# Designing an antibody against a PqqD family protein

The starting design is an antibody Fv modelled against the strands and neighbouring helical surface of a PqqD family protein from the Bacillus cereus group.

Target sequence: MIIRQNDMVSSTIHDEEVVLLDMSKEIYYGLEGATMLLWNELSDGPVDTIKILEKWKSKYDHSEEEVEHIFSQSLHELTSRDLVVIDT

Starting design: VH: EVQLVQSGAEVKKPGSSVKVSCKASGGSFSSYIISWVRQAPGQGLEWMGGYVPGLDTPNYAQKFQGRVTITADESTSTAYMELSSLRSEDTAVYYCARLEFHPTSTKFPLALYILYWGQGTLVTVSS VL: DIQMTQSPSSLSASVGDRVTITCRASQSIETAVNWYQQKPGKAPKLLIYDASSLQSGVPSRFSGSGSGTDFTLTISSLQPEDFATYYCQQSLTIRITFGQGTKLEIK

Predicted complex (target, then binder):
Amino acid sequence: MIIRQNDMVSSTIHDEEVVLLDMSKEIYYGLEGATMLLWNELSDGPVDTIKILEKWKSKYDHSEEEVEHIFSQSLHELTSRDLVVIDT
Amino acid sequence: EVQLVQSGAEVKKPGSSVKVSCKASGGSFSSYIISWVRQAPGQGLEWMGGYVPGLDTPNYAQKFQGRVTITADESTSTAYMELSSLRSEDTAVYYCARLEFHPTSTKFPLALYILYWGQGTLVTVSS
Amino acid sequence: DIQMTQSPSSLSASVGDRVTITCRASQSIETAVNWYQQKPGKAPKLLIYDASSLQSGVPSRFSGSGSGTDFTLTISSLQPEDFATYYCQQSLTIRITFGQGTKLEIK
């Protein structure tokens, strides 16, 4: 599936932490760890989740099952709050 | 270690303006969530507005919209709150504060709270 | 804005008493509530964050509970140093709001 950052969300992106402001909901979010990594994968526009997942499987020294779980959880956290949007 | 040091007490006349400074140390200032909170004598805490220097996006409480301006200077790690058209009911201690995210593993959402407060700045508005 | 209604506005209690302070949000804020203690002439001090999490260095006699709209701060055995004003605060939105405060007086 193709995913992208929500256009109503501004961010200050740093190596250690990211602060998000959802301008429509008026909510601050702090990202770190896997949620921050997934957010940063989308900095240059929409990306296919298959490509992100393949990148993570090759980059991180974890089992493919562990990477898939971490990716799925991170995606759920960001999409359930409308910080990341799924394109059709 | 985070410290927030505010400018000193001020005495002002009605109709004038006051600008309170808050110098921060520790962490990345561009990602700070700075809040300004005041407390009139014998009264509760009242949020005035918030600001993230790196996003340059101030947000103000409706009560203060049009009278308050919150800014920052990243080169000096200093936030400012300016309140205009002062009235006697604006007599209060003005605090700067930094909202913090609790460091959790991968859990989301992140809890926000105020751990670091400035020492407070007394502003007295009298004729 | 999300209003936080705190009760009681003041109370008197004896050392050793169990004290409960309540806070009600005008809409669901999940667990996004914090509790602060303030002594005269000092900035507020964080006690409880995210409804029930105890801040480091805060005595274990303090506890918080609740979710949604109704929240409580409990002091299980009141000590003389607990004389202070207590505030709840919502942090769900960028427009944070405080309860009006509860002044706790020791008999």

Residues are numbered sequentially along each chain. Heavy-chain Ile33, Val52, Phe101 and Leu112 gather around target Tyr28, while heavy-chain Leu55 lies against target Ser10, Ser11 and Thr12. Heavy-chain Phe108, in CDR-H3, reaches target Tyr29, Leu31, Glu77, Arg81 and Leu83. Target Glu26 makes a backbone hydrogen bond with light-chain Ile94 and a salt bridge with light-chain Arg95.

The structures, and every judgement of whether a change strengthens, weakens or preserves binding, come from computation rather than measurement.

## Heavy-chain L55Y

Heavy-chain L55Y is expected to hurt binding. Leucine rests on target residues 10 to 12, where a rigid aromatic ring may be too bulky, but the variant cannot be placed reliably enough to confirm this. The starting design stays.

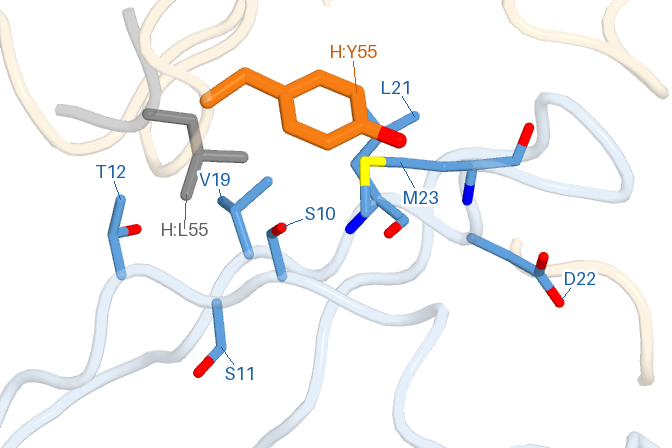
Heavy-chain L55Y is overlaid on the earlier pose near target Ser10, Ser11 and Thr12, with the old side chain gray, the new one orange and target residues blue. Here and below, any dashes link polar atoms that lie close in one sampled model; the discussion ignores those that don't recur across predictions.

## Heavy-chain I33Q/Y51W and light-chain T93D

With heavy-chain I33Q/Y51W and light-chain T93D, predicted binding is much weaker. The pose is uncertain, so explanations are tentative: glutamine may spoil the nonpolar contact of heavy-chain Ile33 with target Val19 and Tyr28, and aspartate may repel target Glu26.

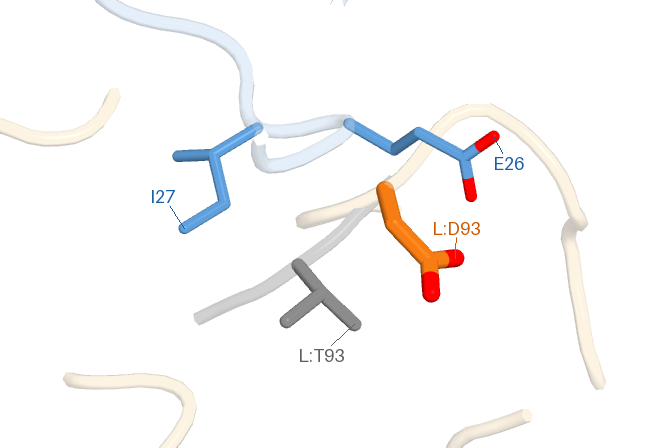
Light-chain T93D is shown with target Glu26 and Ile27.

## Heavy-chain V52F/L55M and light-chain L92Y/I94R

Combining heavy-chain V52F/L55M with light-chain L92Y/I94R greatly increases predicted affinity. Heavy-chain Phe52 keeps the contact with target Tyr28 and adds Thr12, while flexible heavy-chain Met55 extends to target Val19, Leu20 and Leu21. Light-chain Tyr92 rests against target Ile27, which leucine only grazed. Light-chain Arg94 preserves the backbone bond to target Glu26 and takes over the salt bridge from its neighbour Arg95.

Fuller coverage of the strands probably helps, though no single replacement can be credited. All four are carried forward.

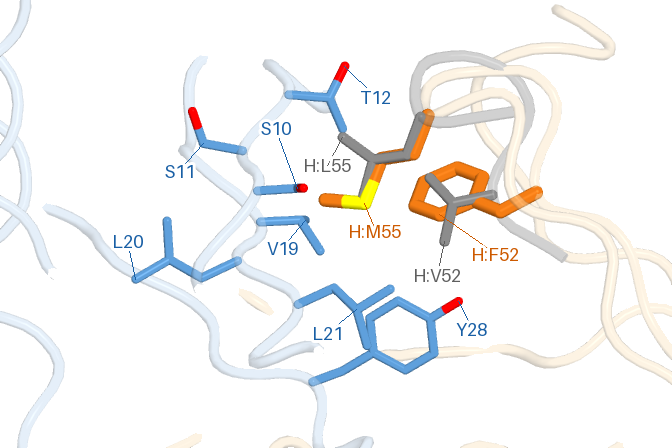
Heavy-chain V52F/L55M is shown with target Thr12, Val19, Leu21 and Tyr28.

## Heavy-chain F108W and light-chain Y92F/T93I/R94T

Heavy-chain F108W with light-chain Y92F/T93I/R94T gives a far poorer predicted binder than the best design so far. Tryptophan retains target Tyr29 but loses Leu31, Glu77 and Arg81. Light-chain Thr94 keeps the backbone bond to target Glu26 but cannot form the salt bridge. Either loss could contribute.

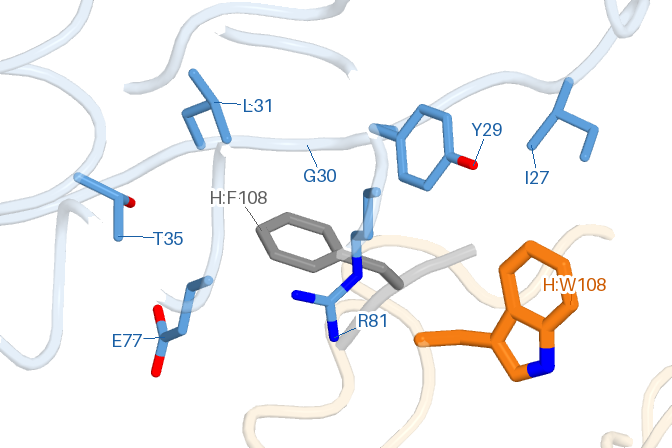
Heavy-chain F108W is shown with target Tyr29, Leu31, Glu77 and Arg81.

## Heavy-chain P109L

Heavy-chain P109L is expected to help binding and is kept. Leucine only brushes target Ile27, against which proline packed, so the benefit probably lies nearby. Heavy-chain Phe108 trades its hydrogen bond to target Arg81 for a backbone pairing with Gly30, and heavy-chain Lys107 gains a salt bridge to target Glu77. Removing proline's constraint may let the loop settle differently.

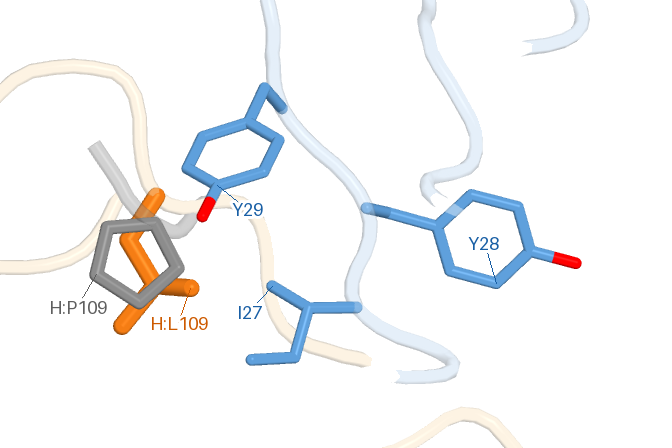
Heavy-chain P109L is shown with target Ile27, Tyr28 and Tyr29.

## Heavy-chain F52L/G54H/L110V and light-chain R95I

After heavy-chain F52L/G54H/L110V and light-chain R95I, predicted affinity decreases sharply. Heavy-chain Leu52 no longer reaches target Tyr28, heavy-chain Val110 gives up target Val19 and Gly30, and light-chain Ile95 scarcely meets target Glu26. The smaller side chains appear to leave the interface underfilled.

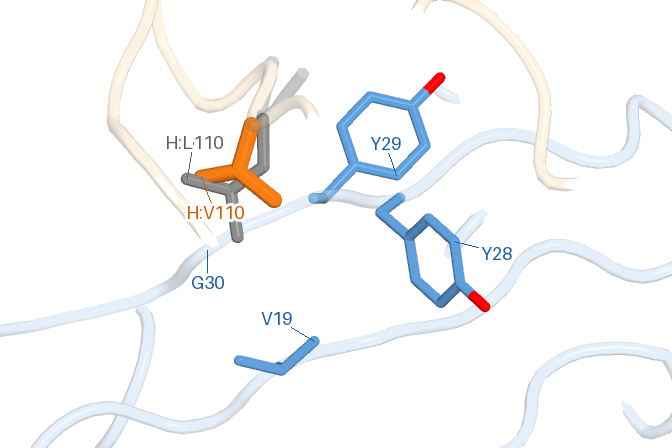
Heavy-chain L110V is shown with target Val19, Tyr28, Tyr29 and Gly30.

## Heavy-chain N59Y

Heavy-chain N59Y leaves predicted binding about the same and is not kept. Asparagine skims target Glu26 and tyrosine skims Tyr28, suggesting a peripheral position.

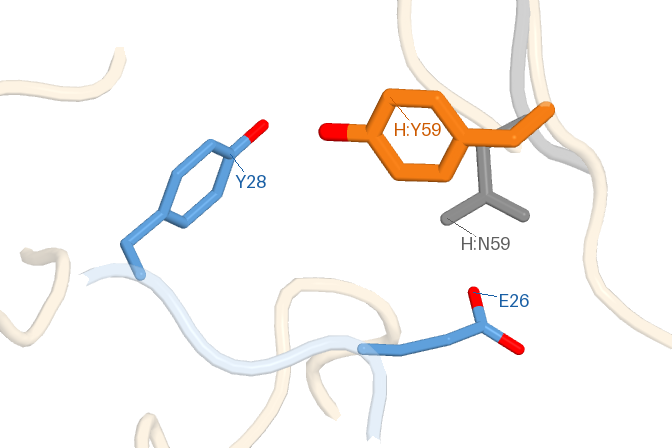
Heavy-chain N59Y is shown with target Glu26 and Tyr28.

## Heavy-chain N59R/F108W/L109Y

The heavy-chain N59R/F108W/L109Y variant is a much poorer predicted binder. Here tryptophan stays against the target's helical residues but loses Tyr29, and the salt bridge from heavy-chain Lys107 disappears. The other two new side chains make only glancing contact. Added bulk may fit the loop poorly, although the contacts do not settle the cause.

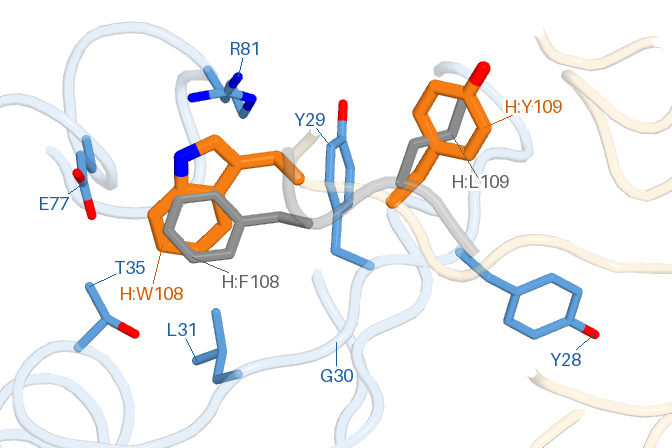
Heavy-chain F108W/L109Y is shown with target Tyr29, Leu31, Glu77 and Arg81.

## Heavy-chain H102T/K107P/L109H

With heavy-chain H102T/K107P/L109H, predicted binding is stronger, making this the best design so far. None of the new residues touches the target consistently, and the salt bridge to target Glu77 is lost. Heavy-chain Phe108, however, adds target Leu78 and Leu83 to its contacts. Together the replacements may shape the loop to seat that ring better.

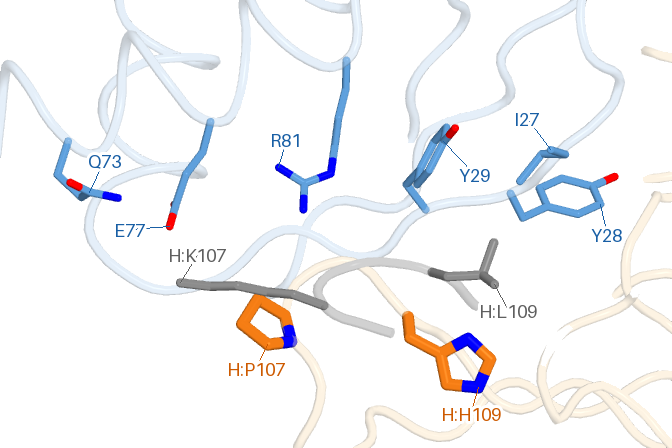
Heavy-chain K107P/L109H is shown with target Ile27, Tyr29, Glu77 and Arg81.

## Light-chain I96L

Light-chain I96L has little effect on predicted affinity, consistent with neither side chain making lasting contact with the target. Isoleucine stays.

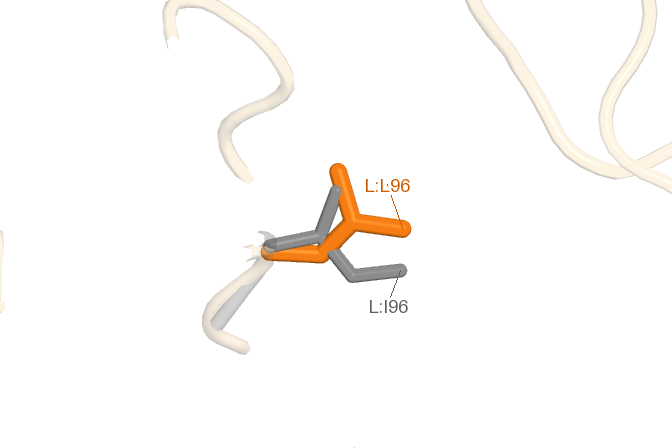
Light-chain I96L is shown with no target residue close enough to draw.

## Heavy-chain F52I/T57S/L110Y/L112V

Heavy-chain F52I/T57S/L110Y/L112V is expected to hurt binding considerably. The new tyrosine hydrogen-bonds to target Glu17 and the Val18 backbone, but heavy-chain positions 33, 52 and 112 all lose their packing against target Tyr28. The added contacts apparently cannot compensate for loosening this cluster.

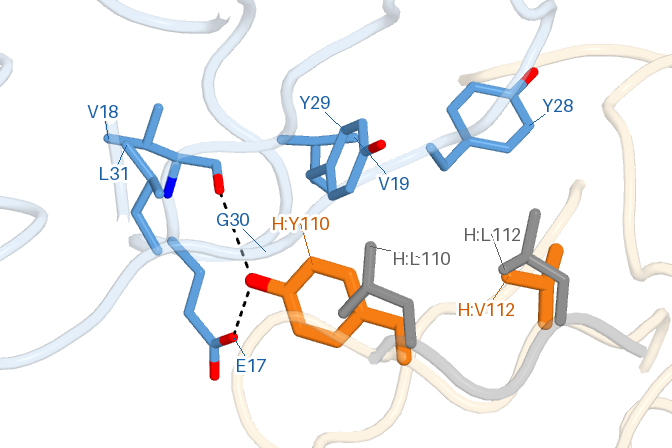
Heavy-chain L110Y/L112V is shown with target Glu17, Val18, Val19 and Tyr28.

## Heavy-chain F101K/P103Y and light-chain R94N

Heavy-chain F101K/P103Y with light-chain R94N makes predicted binding far weaker. Both new heavy-chain residues engage target Glu17, but lysine loses phenylalanine's contact with Tyr28. Light-chain Asn94 loses target Leu21 and both bonds to Glu26. The pose also shifts, so the cost may be spread across the interface.

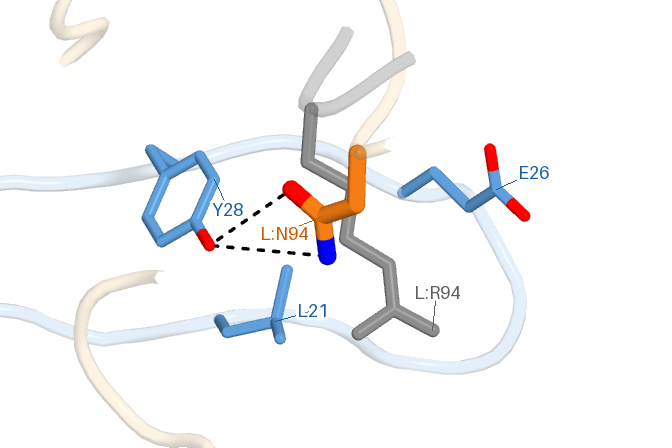
Light-chain R94N is shown with target Leu21, Glu26 and Tyr28.

## Heavy-chain F52E/G54D/F101S and light-chain Y92L

When heavy-chain F52E/G54D/F101S joins light-chain Y92L, predicted affinity decreases greatly. Two aromatic rings leave target Tyr28 and another leaves Ile27. Aspartate and serine form hydrogen bonds to target Thr12 and His14, respectively, but such bonds compete with water and probably repay little of the lost packing.

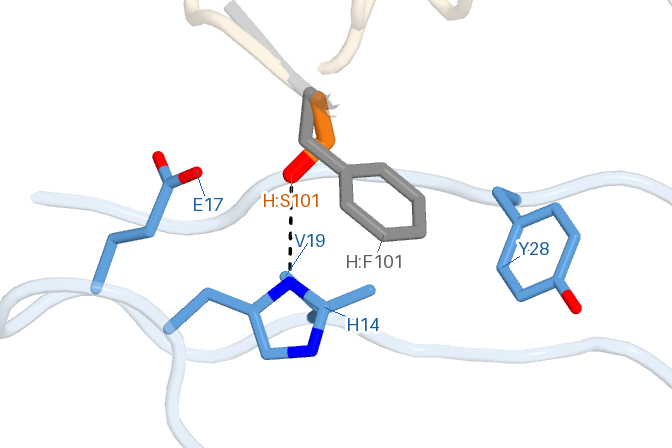
Heavy-chain F101S is shown with target His14, Glu17, Val19 and Tyr28.

## Heavy-chain F108E

Heavy-chain F108E alone yields a far poorer predicted binder. Glutamate keeps the backbone bond to target Gly30 and gains a salt bridge to Arg81, but sheds most of the ring's packing and brings a negative charge near Glu77. Despite its charged residues, this site seems to favor a nonpolar occupant.

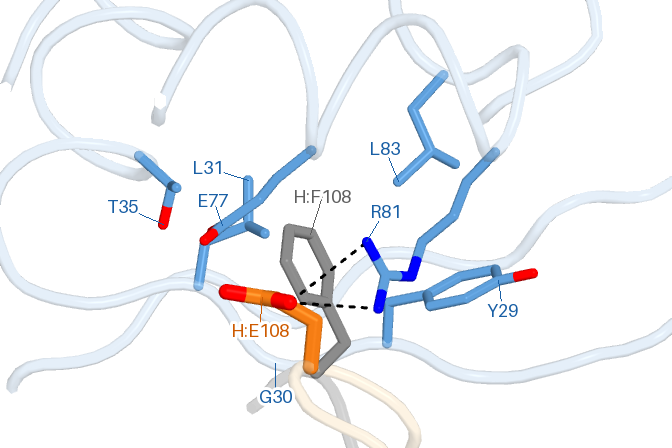
Heavy-chain F108E is shown with target Gly30, Leu31, Glu77 and Arg81.

## Heavy-chain S31N

With heavy-chain S31N, predicted binding is essentially unchanged. Packing against target His14 replaces a backbone hydrogen bond to it, apparently an even exchange. Serine stays.

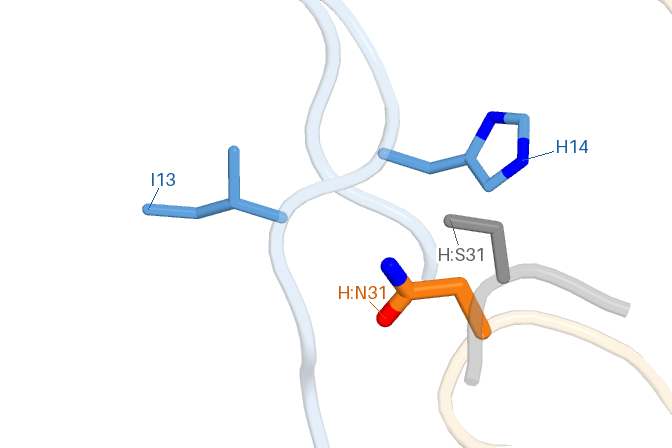
Heavy-chain S31N is shown with target Ile13 and His14.

## Heavy-chain G54S

Heavy-chain G54S is expected to make little difference. Serine meets target Thr12 more fully than glycine does, but the extra contact seems too small to matter. Glycine stays.

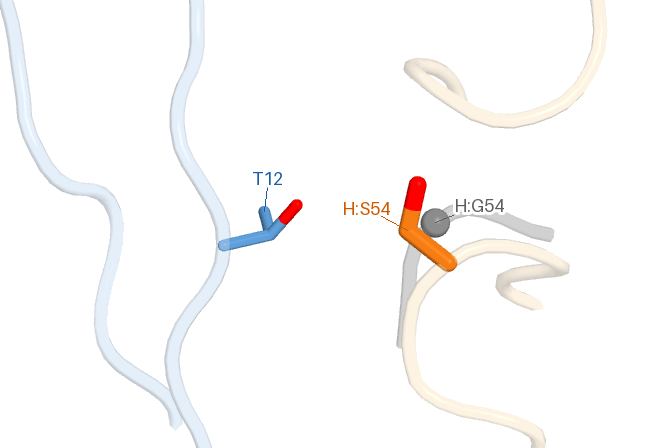
Heavy-chain G54S is shown with target Thr12.

## The resulting design

The best design overall carries heavy-chain V52F/L55M/H102T/K107P/P109H and light-chain L92Y/I94R. Its predicted binding is far stronger than that of the starting design, and its interface is modelled with confidence.

Final design: VH: EVQLVQSGAEVKKPGSSVKVSCKASGGSFSSYIISWVRQAPGQGLEWMGGYFPGMDTPNYAQKFQGRVTITADESTSTAYMELSSLRSEDTAVYYCARLEFTPTSTPFHLALYILYWGQGTLVTVSS VL: DIQMTQSPSSLSASVGDRVTITCRASQSIETAVNWYQQKPGKAPKLLIYDASSLQSGVPSRFSGSGSGTDFTLTISSLQPEDFATYYCQQSYTRRITFGQGTKLEIK

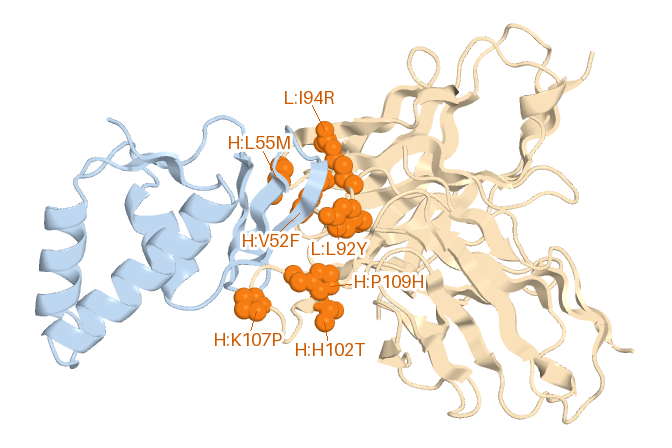
The whole final complex shows the target in pale blue, the binder in pale orange and side chains that differ from the start as orange spheres.

## What this target wants from a binder

The predictions favor phenylalanine at heavy-chain 108, set among target Tyr29, Leu31, Leu78 and Leu83, with its backbone bonded to Gly30. Glutamate there is strongly disfavored, and both tryptophan variants fare badly, though each carries other replacements. Nearby loop residues can help with little direct contact, as heavy-chain Thr102, Pro107 and His109 do together.

Along the strands, the predictions favor nonpolar coverage: heavy-chain Ile33, Phe52, Phe101 and Leu112 around target Tyr28, and heavy-chain Met55 and Leu110 beside target Val19. Light-chain Tyr92 covers target Ile27, while light-chain Arg94 offers target Glu26 both a backbone bond and an opposite charge. These preferences rest mainly on grouped replacements, so their individual weights are uncertain.

The predictions argue against tyrosine at heavy-chain 55, against shrinking the side chains around target Tyr28, and against trading broad nonpolar contact for scattered hydrogen bonds or salt bridges.